Reshaping a nanobody loop against a bacterial cold-shock domain

A phenylalanine sits in the middle of this binding site, on a strand, with other aromatic rings beside it and charged side chains around the rim. It belongs to our target, a bacterial protein containing a cold-shock domain (CSD), and the binder was a nanobody. Every structure and binding outcome here came from prediction, and none was measured.

Target sequence: MNQGTIKRIFRDKGFGFIAADDGREVFFHRSELIGVEMEALSEGDSLTFEVIKGQKGPQAAKIKKT

Starting nanobody: QVQLVETGGGLVQAGGSLRLSCAASGSISSNYYFGWFRQAPGKEREFVATISWSTGRTYYADSVKGRFTISRDNGKNMVYLQMHSLKPEDTAIYYCAADELRLAFLYGVADYWGQGTQVTVSS

Predicted structure:
């Protein structure tokens, strides 16, 4: 289980970037959010997630707000 | 704050060369990436190239590999895009951009953008 905080969010584009606790920056898309809408998220919010390999680098999946 | 100003755009024949310049000013951090994007009429803005300010490591879009070279001059706060073997499909407004996160460039976003410079490639 990975943890991190939202570093940047682009609500109108449906994606953002997580600063993971392990030092990685990880892309996330709204389609992977569980139990929360993109519009309810803000920079600095804490998340848990899994990391999968995407075409452009690490991506978050199964994302929950903590 | 970072301010970016692009120059060097113009009209060039297919097969020709052109060098774009981006003057950076303000609070430039060593951990920034600088990059070039382009936007053709009726298309979304697309990534072209990026360079690490501190290390000089470069990354290119597949469409420009082998033809374009990004470079920087830390002493003059300049970023350059040397373009060779230009094609009509390279016609676009070219934007300089800066961000702490290289991954952001791959998704078409950045904290700082210039105003753009027009490049037109004619046959």

Residues are numbered sequentially along each chain, without an antibody numbering scheme. That central phenylalanine is the target's F17, and its aromatic neighbours are F10, F15 and F27. The starting nanobody met this surface through its CDR3 loop, with L101, L103, A104, Y107 and V109 all touching F17. At the rim, the binder's D99 and D111 formed salt bridges with the target's R8, E100 paired with K7, and the backbone of L106 hydrogen-bonded to K56. At each step, a script mutated the running best, initially this starting design.

Step 1. With V109W and D111E applied to the binder, predicted binding went down. V109 had nestled among the target's F10, K13, F15 and F17, while D111 paired with R8. The variant had no reliable pose, so its contacts could not be read. Tryptophan may have been too bulky for valine's place, or the longer glutamate may have suited R8 less well.

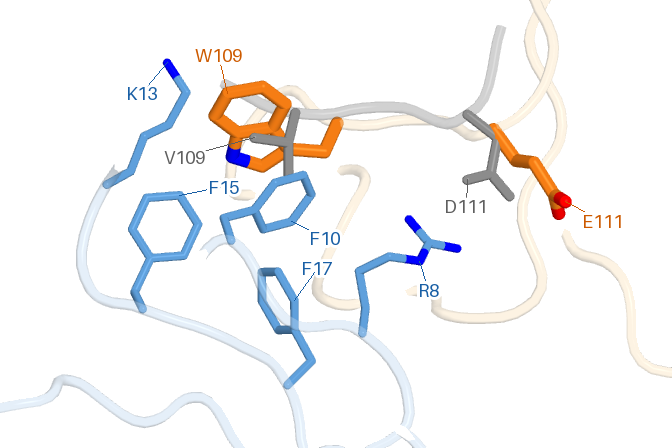
V109W and D111E near the target's R8, F10, K13, F15 and F17, with old side chains in gray, new ones in orange and target residues in blue. These views use one predicted model apiece and draw its polar contacts as dashes; only those that persist from model to model count as bonds in the text.

Step 2. For D99S with Y107P, the computed call was far worse. D99 had paired with the target's R8, and Y107 had lain against F15, F17, F27 and K56. The variant could not be placed with confidence. Serine gives up the charge, while proline removes a broad aromatic face and constrains the backbone, which could plausibly distort CDR3.

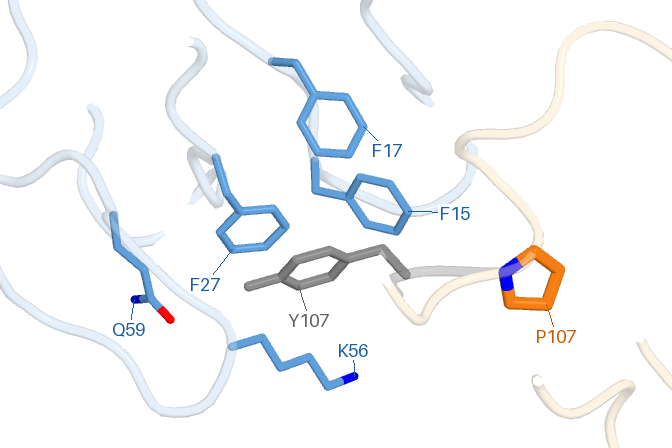
Y107P, laid onto the earlier design's pose, with the target's F15, F17, F27, K56 and Q59.

Step 3. With the running best as the baseline, R102F and Y107W raised predicted affinity. R102 had made no steady contact, but F102 formed a backbone hydrogen bond to the target's E25, and neighbouring L103 gained one too. W107 kept the contacts with F17, F27 and K56, though not F15. Since the new bonds used the backbone, the gain may have come from a better-seated loop. Both mutations were carried forward.

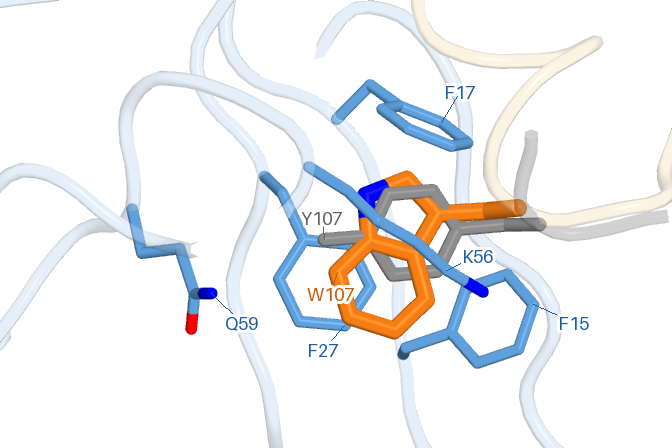
Y107W beside the target's F15, F17, F27, K56 and Q59.

Step 4. The mutations N31V and W107Y drew a prediction of weakened binding relative to the running best. Position 31, in CDR1, had no steady target contact as either residue. Tyrosine at 107 recovered the contact with the target's F15, but the binder's L103 lost both its backbone hydrogen bond and its packing against E25. That loss may explain the decline, although it could not be assigned to either mutation.

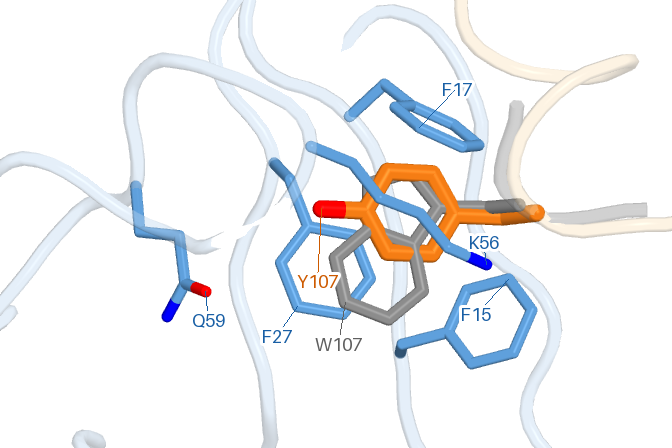
W107Y beside the target's F15, F17, F27, K56 and Q59.

Step 5. Our model estimated that W107Y with V109Y diminished binding. Y107 touched the same target residues as the tryptophan had: F17, F27 and K56. The visible change was at 109, where tyrosine reached only F10 and gave up valine's contacts with K13, F15 and F17. The larger ring apparently could not settle where the compact valine had.

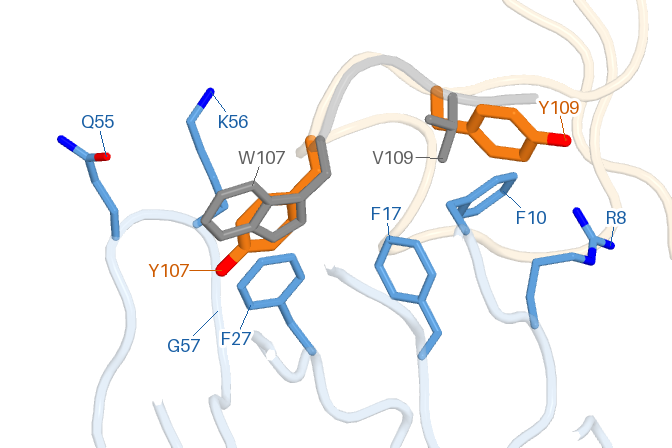
W107Y and V109Y with target residues including F10, F17, F27 and K56.

Step 6. When F102T and L103G were applied, predicted binding fell steeply, and no dependable pose emerged. Both positions had made backbone hydrogen bonds to the target's E25, and L103 had also pressed against F17, E25, V26 and F27. Glycine has no side chain to fill that space, and its flexibility could have loosened the stretch that held E25.

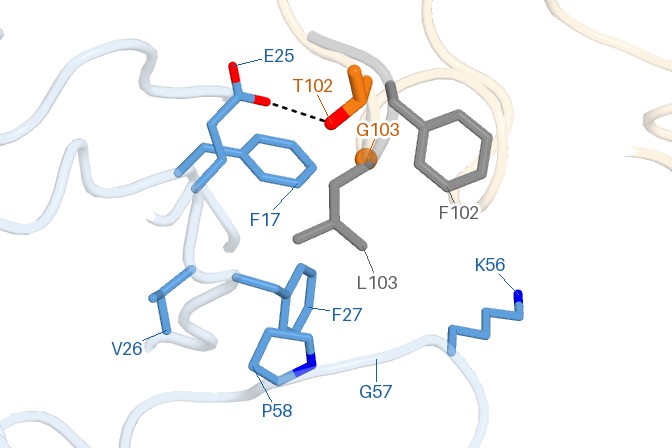
L103G and F102T with target residues including F17, E25, V26 and F27.

Step 7. F102M with V109D received a computed call of far worse. The model could not settle on a pose, leaving the fate of F102's bond to the target's E25 unknown. Methionine remains hydrophobic, but aspartate brought a charge to a position that had faced F10, F15 and F17. Stripping water from a carboxylate is costly, and nearby K13 may not have compensated.

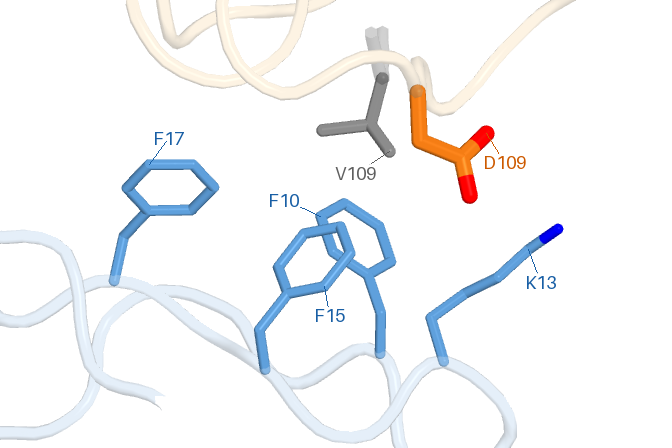
V109D with the target's F10, K13, F15 and F17.

Step 8. Against the running best, L103F and V109E sharply lowered predicted affinity. L103 and V109 had both touched the target's F17, and the variant lacked a trustworthy pose. Glutamate posed the same charge problem as aspartate. Phenylalanine kept position 103 hydrophobic, but its rigid ring may have fitted poorly in leucine's place by E25, V26 and F27.

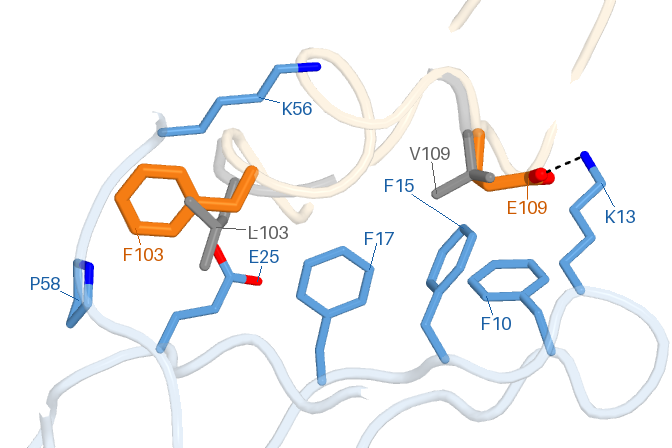
L103F and V109E with target residues including F10, K13, F15, F17 and E25.

Step 9. For L101K and V109L, the prediction was greatly weakened binding, with no convincing placement on the target. L101 had rested against the target's K7, R8, F17 and E25, so lysine would have brought positive charge near two basic residues. Leucine is a mild replacement for valine, but its longer reach might have crowded the space by F10 and F15. Either could have contributed.

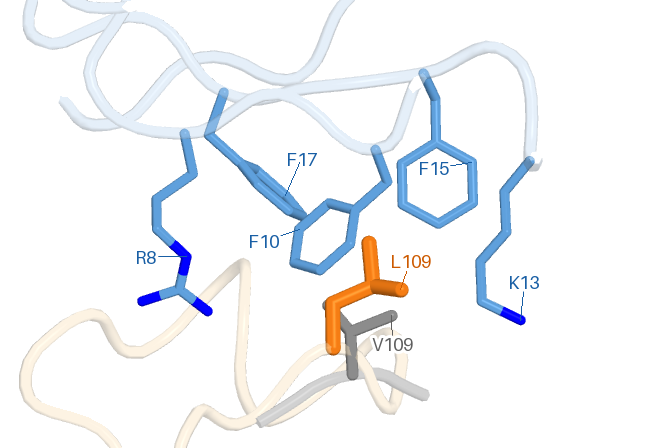
V109L, laid onto the earlier design's pose, with the target's R8, F10, K13, F15 and F17.

Step 10. The model estimated that E100R with L106F reduced binding. E100 had formed a salt bridge with the target's K7, whereas R100 placed a positive charge close to both K7 and R8. F106 kept the backbone hydrogen bond to K56 but lost leucine's packing against it. Charge repulsion is a natural explanation, though the lost packing may also have mattered.

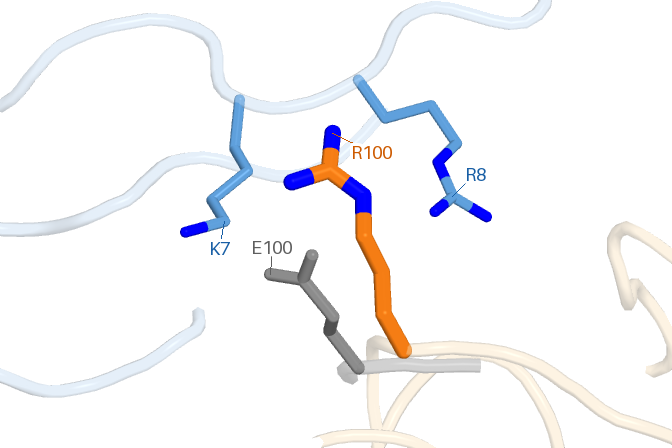
E100R beside the target's K7 and R8.

Step 11. With F102K and W107E in place, expected binding went far down, and the pose became uncertain. F102 had bonded to the target's E25 through its backbone, and W107 had covered F17, F27 and K56. Lysine near E25 and glutamate near K56 look complementary on paper, but any such attraction probably could not repay the loss of a large ring over the target's phenylalanines.

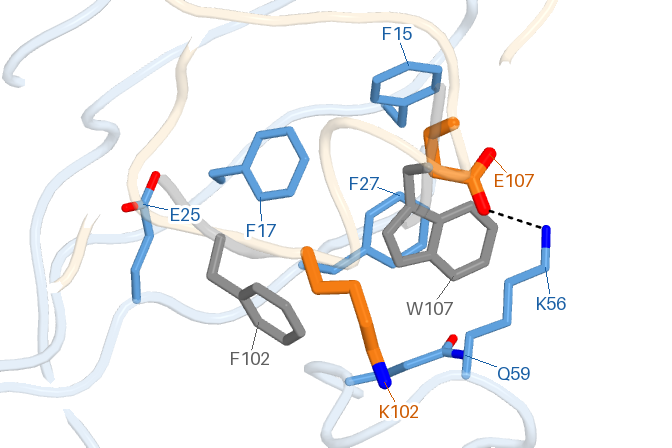
W107E and F102K with the target's F15, F17, E25, F27, K56 and Q59.

Step 12. For D99S with W107Y, the computed call was better. S99 gave up the salt bridge with the target's R8 and made no steady contact. Y107 kept F17, F27 and K56, regained F15 and added a hydrogen bond to Q59. Those contacts may have helped, but W107Y had also appeared in two losing pairs, so tyrosine alone could not take the credit. Serine's acceptability here cast suspicion on the proline in step 2. Both mutations were carried forward.

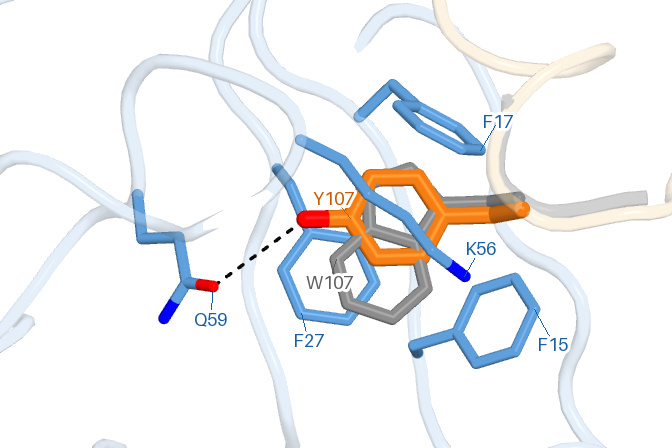
W107Y with the target's F15, F17, F27, K56 and Q59.

Step 13. Relative to this new running best, F102W and L103D lowered predicted affinity by a wide margin, leaving no credible pose. Both original residues had made backbone bonds to the target's E25. Aspartate at 103 would have put a negative charge beside that glutamate while removing leucine's hydrophobic contact with F17, V26 and F27. The tryptophan's share of the loss was unknown.

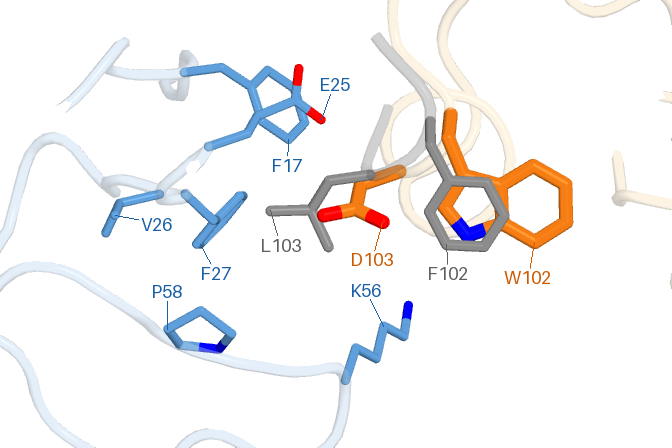
L103D and F102W with target residues including F17, E25, V26 and F27.

Step 14. The mutations L101S and L106S left modelled binding much weaker than the running best. S101 hydrogen-bonded to the target's E25 but lost leucine's packing against K7, R8, F17 and E25. S106 retained only the backbone bond to K56. Nearby, the binder's F102 and L103 both lost their backbone bonds to E25, and L103 slipped off V26. The leucines seem to have supported the loop's position as well as touching the target.

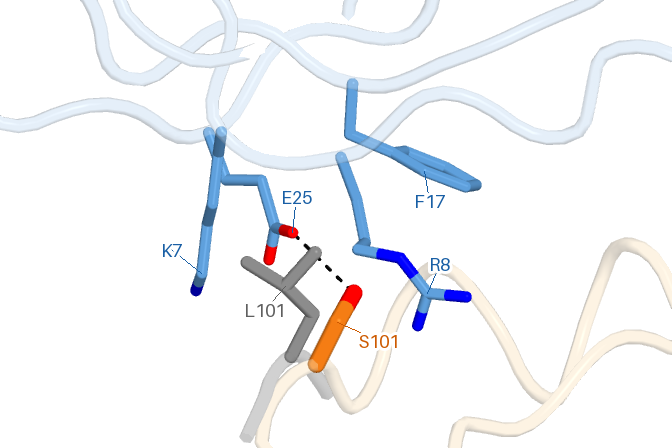
L101S with the target's K7, R8, F17 and E25.

Step 15. Our model estimated that L103N with Y107W diminished binding. N103 kept the backbone bond to the target's E25 and added a bond to E25's own backbone, but of leucine's packing partners it retained only F17. W107 traded the hydrogen bond to Q59 for packing against it. Elsewhere, the binder's E100 gained a salt bridge with R8, and V109 lost F17. The new polar contacts apparently did not make up for the reduced hydrophobic cover.

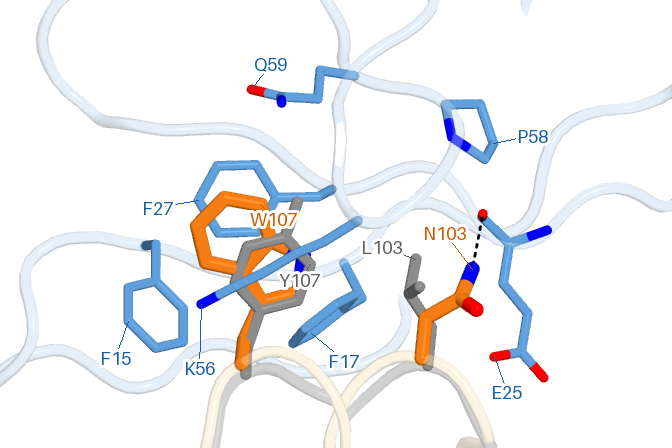
Y107W and L103N with target residues including F15, F17, E25, F27 and Q59.

Step 16. When Y33H and F105L were applied, predicted binding went up. Neither position 33 in CDR1 nor 105 in CDR3 made steady target contact before or after. Elsewhere, the binder's E100 regained its salt bridge with the target's K7 and L103 reached K56, while Y107 lost F15. A small shift in the loop could account for this, but the contacts did not reveal how either mutation acted. Both were carried forward.

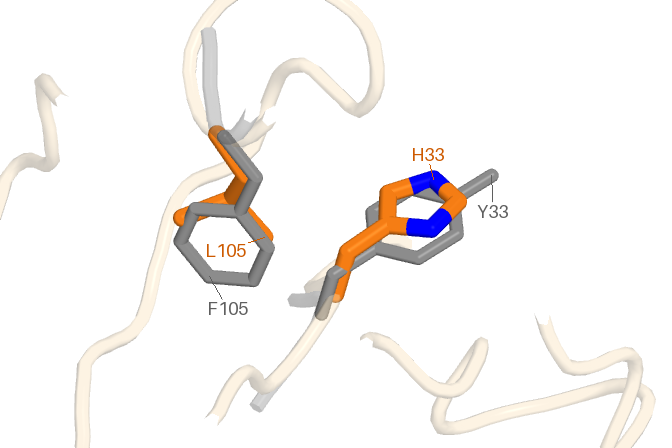
Y33H and F105L, with no target residue close enough to be drawn.

Step 17. For H33Y with T55G, the computed call was worse. The restored tyrosine only grazed the target's E25, and position 55 in CDR2 had no steady contact as threonine or glycine. The contacts offered little explanation, and the accompanying T55G meant this was not a clean test of histidine at 33.

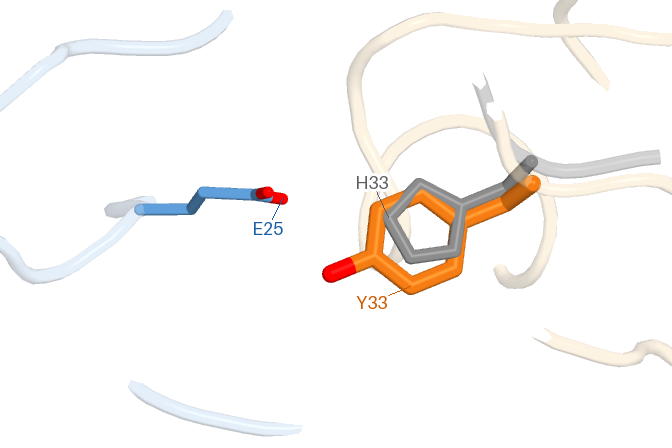
H33Y near the target's E25.

The overall best was the design from step 16, which was predicted to bind far better than the start, with a moderately confident interface. It carried Y33H, D99S, R102F and F105L, and position 107 had returned to its original tyrosine.

Final nanobody: QVQLVETGGGLVQAGGSLRLSCAASGSISSNYHFGWFRQAPGKEREFVATISWSTGRTYYADSVKGRFTISRDNGKNMVYLQMHSLKPEDTAIYYCAASELFLALLYGVADYWGQGTQVTVSS

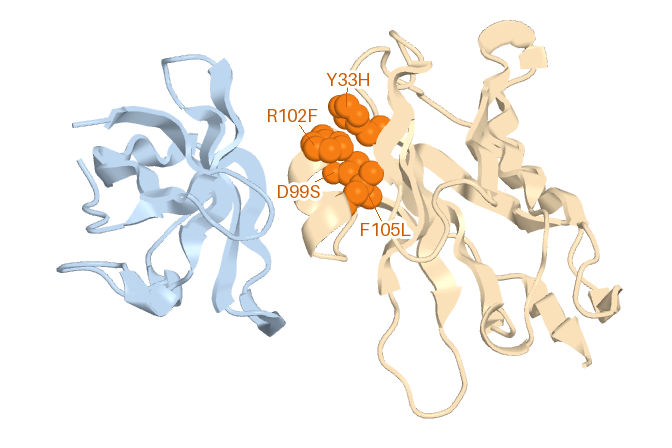
The whole final complex, with the target in pale blue, the binder in pale orange and side chains that differ from the start as orange spheres.

Because mutations came in pairs, the preferences at individual positions remain inferences. The predictions favor a CDR3 that covers the target's F17 and its aromatic neighbours with well-fitted, uncharged side chains: leucines at binder positions 101 and 103, alanine at 104 (never varied), tyrosine or tryptophan at 107, and a compact valine at 109. Around that core, they favor backbone hydrogen bonds from F102 and L103 to the target's E25, a leucine at 106 against K56, and acidic residues at 100 and 111 facing K7 and R8. The acid at 99 appeared dispensable.

The predictions argue against charges in the hydrophobic core, positive residues facing the target's K7 and R8, proline at binder position 107, and anything bulkier than valine at 109. They also discourage trading the leucines for small or polar residues, even when the trade offers a new hydrogen bond.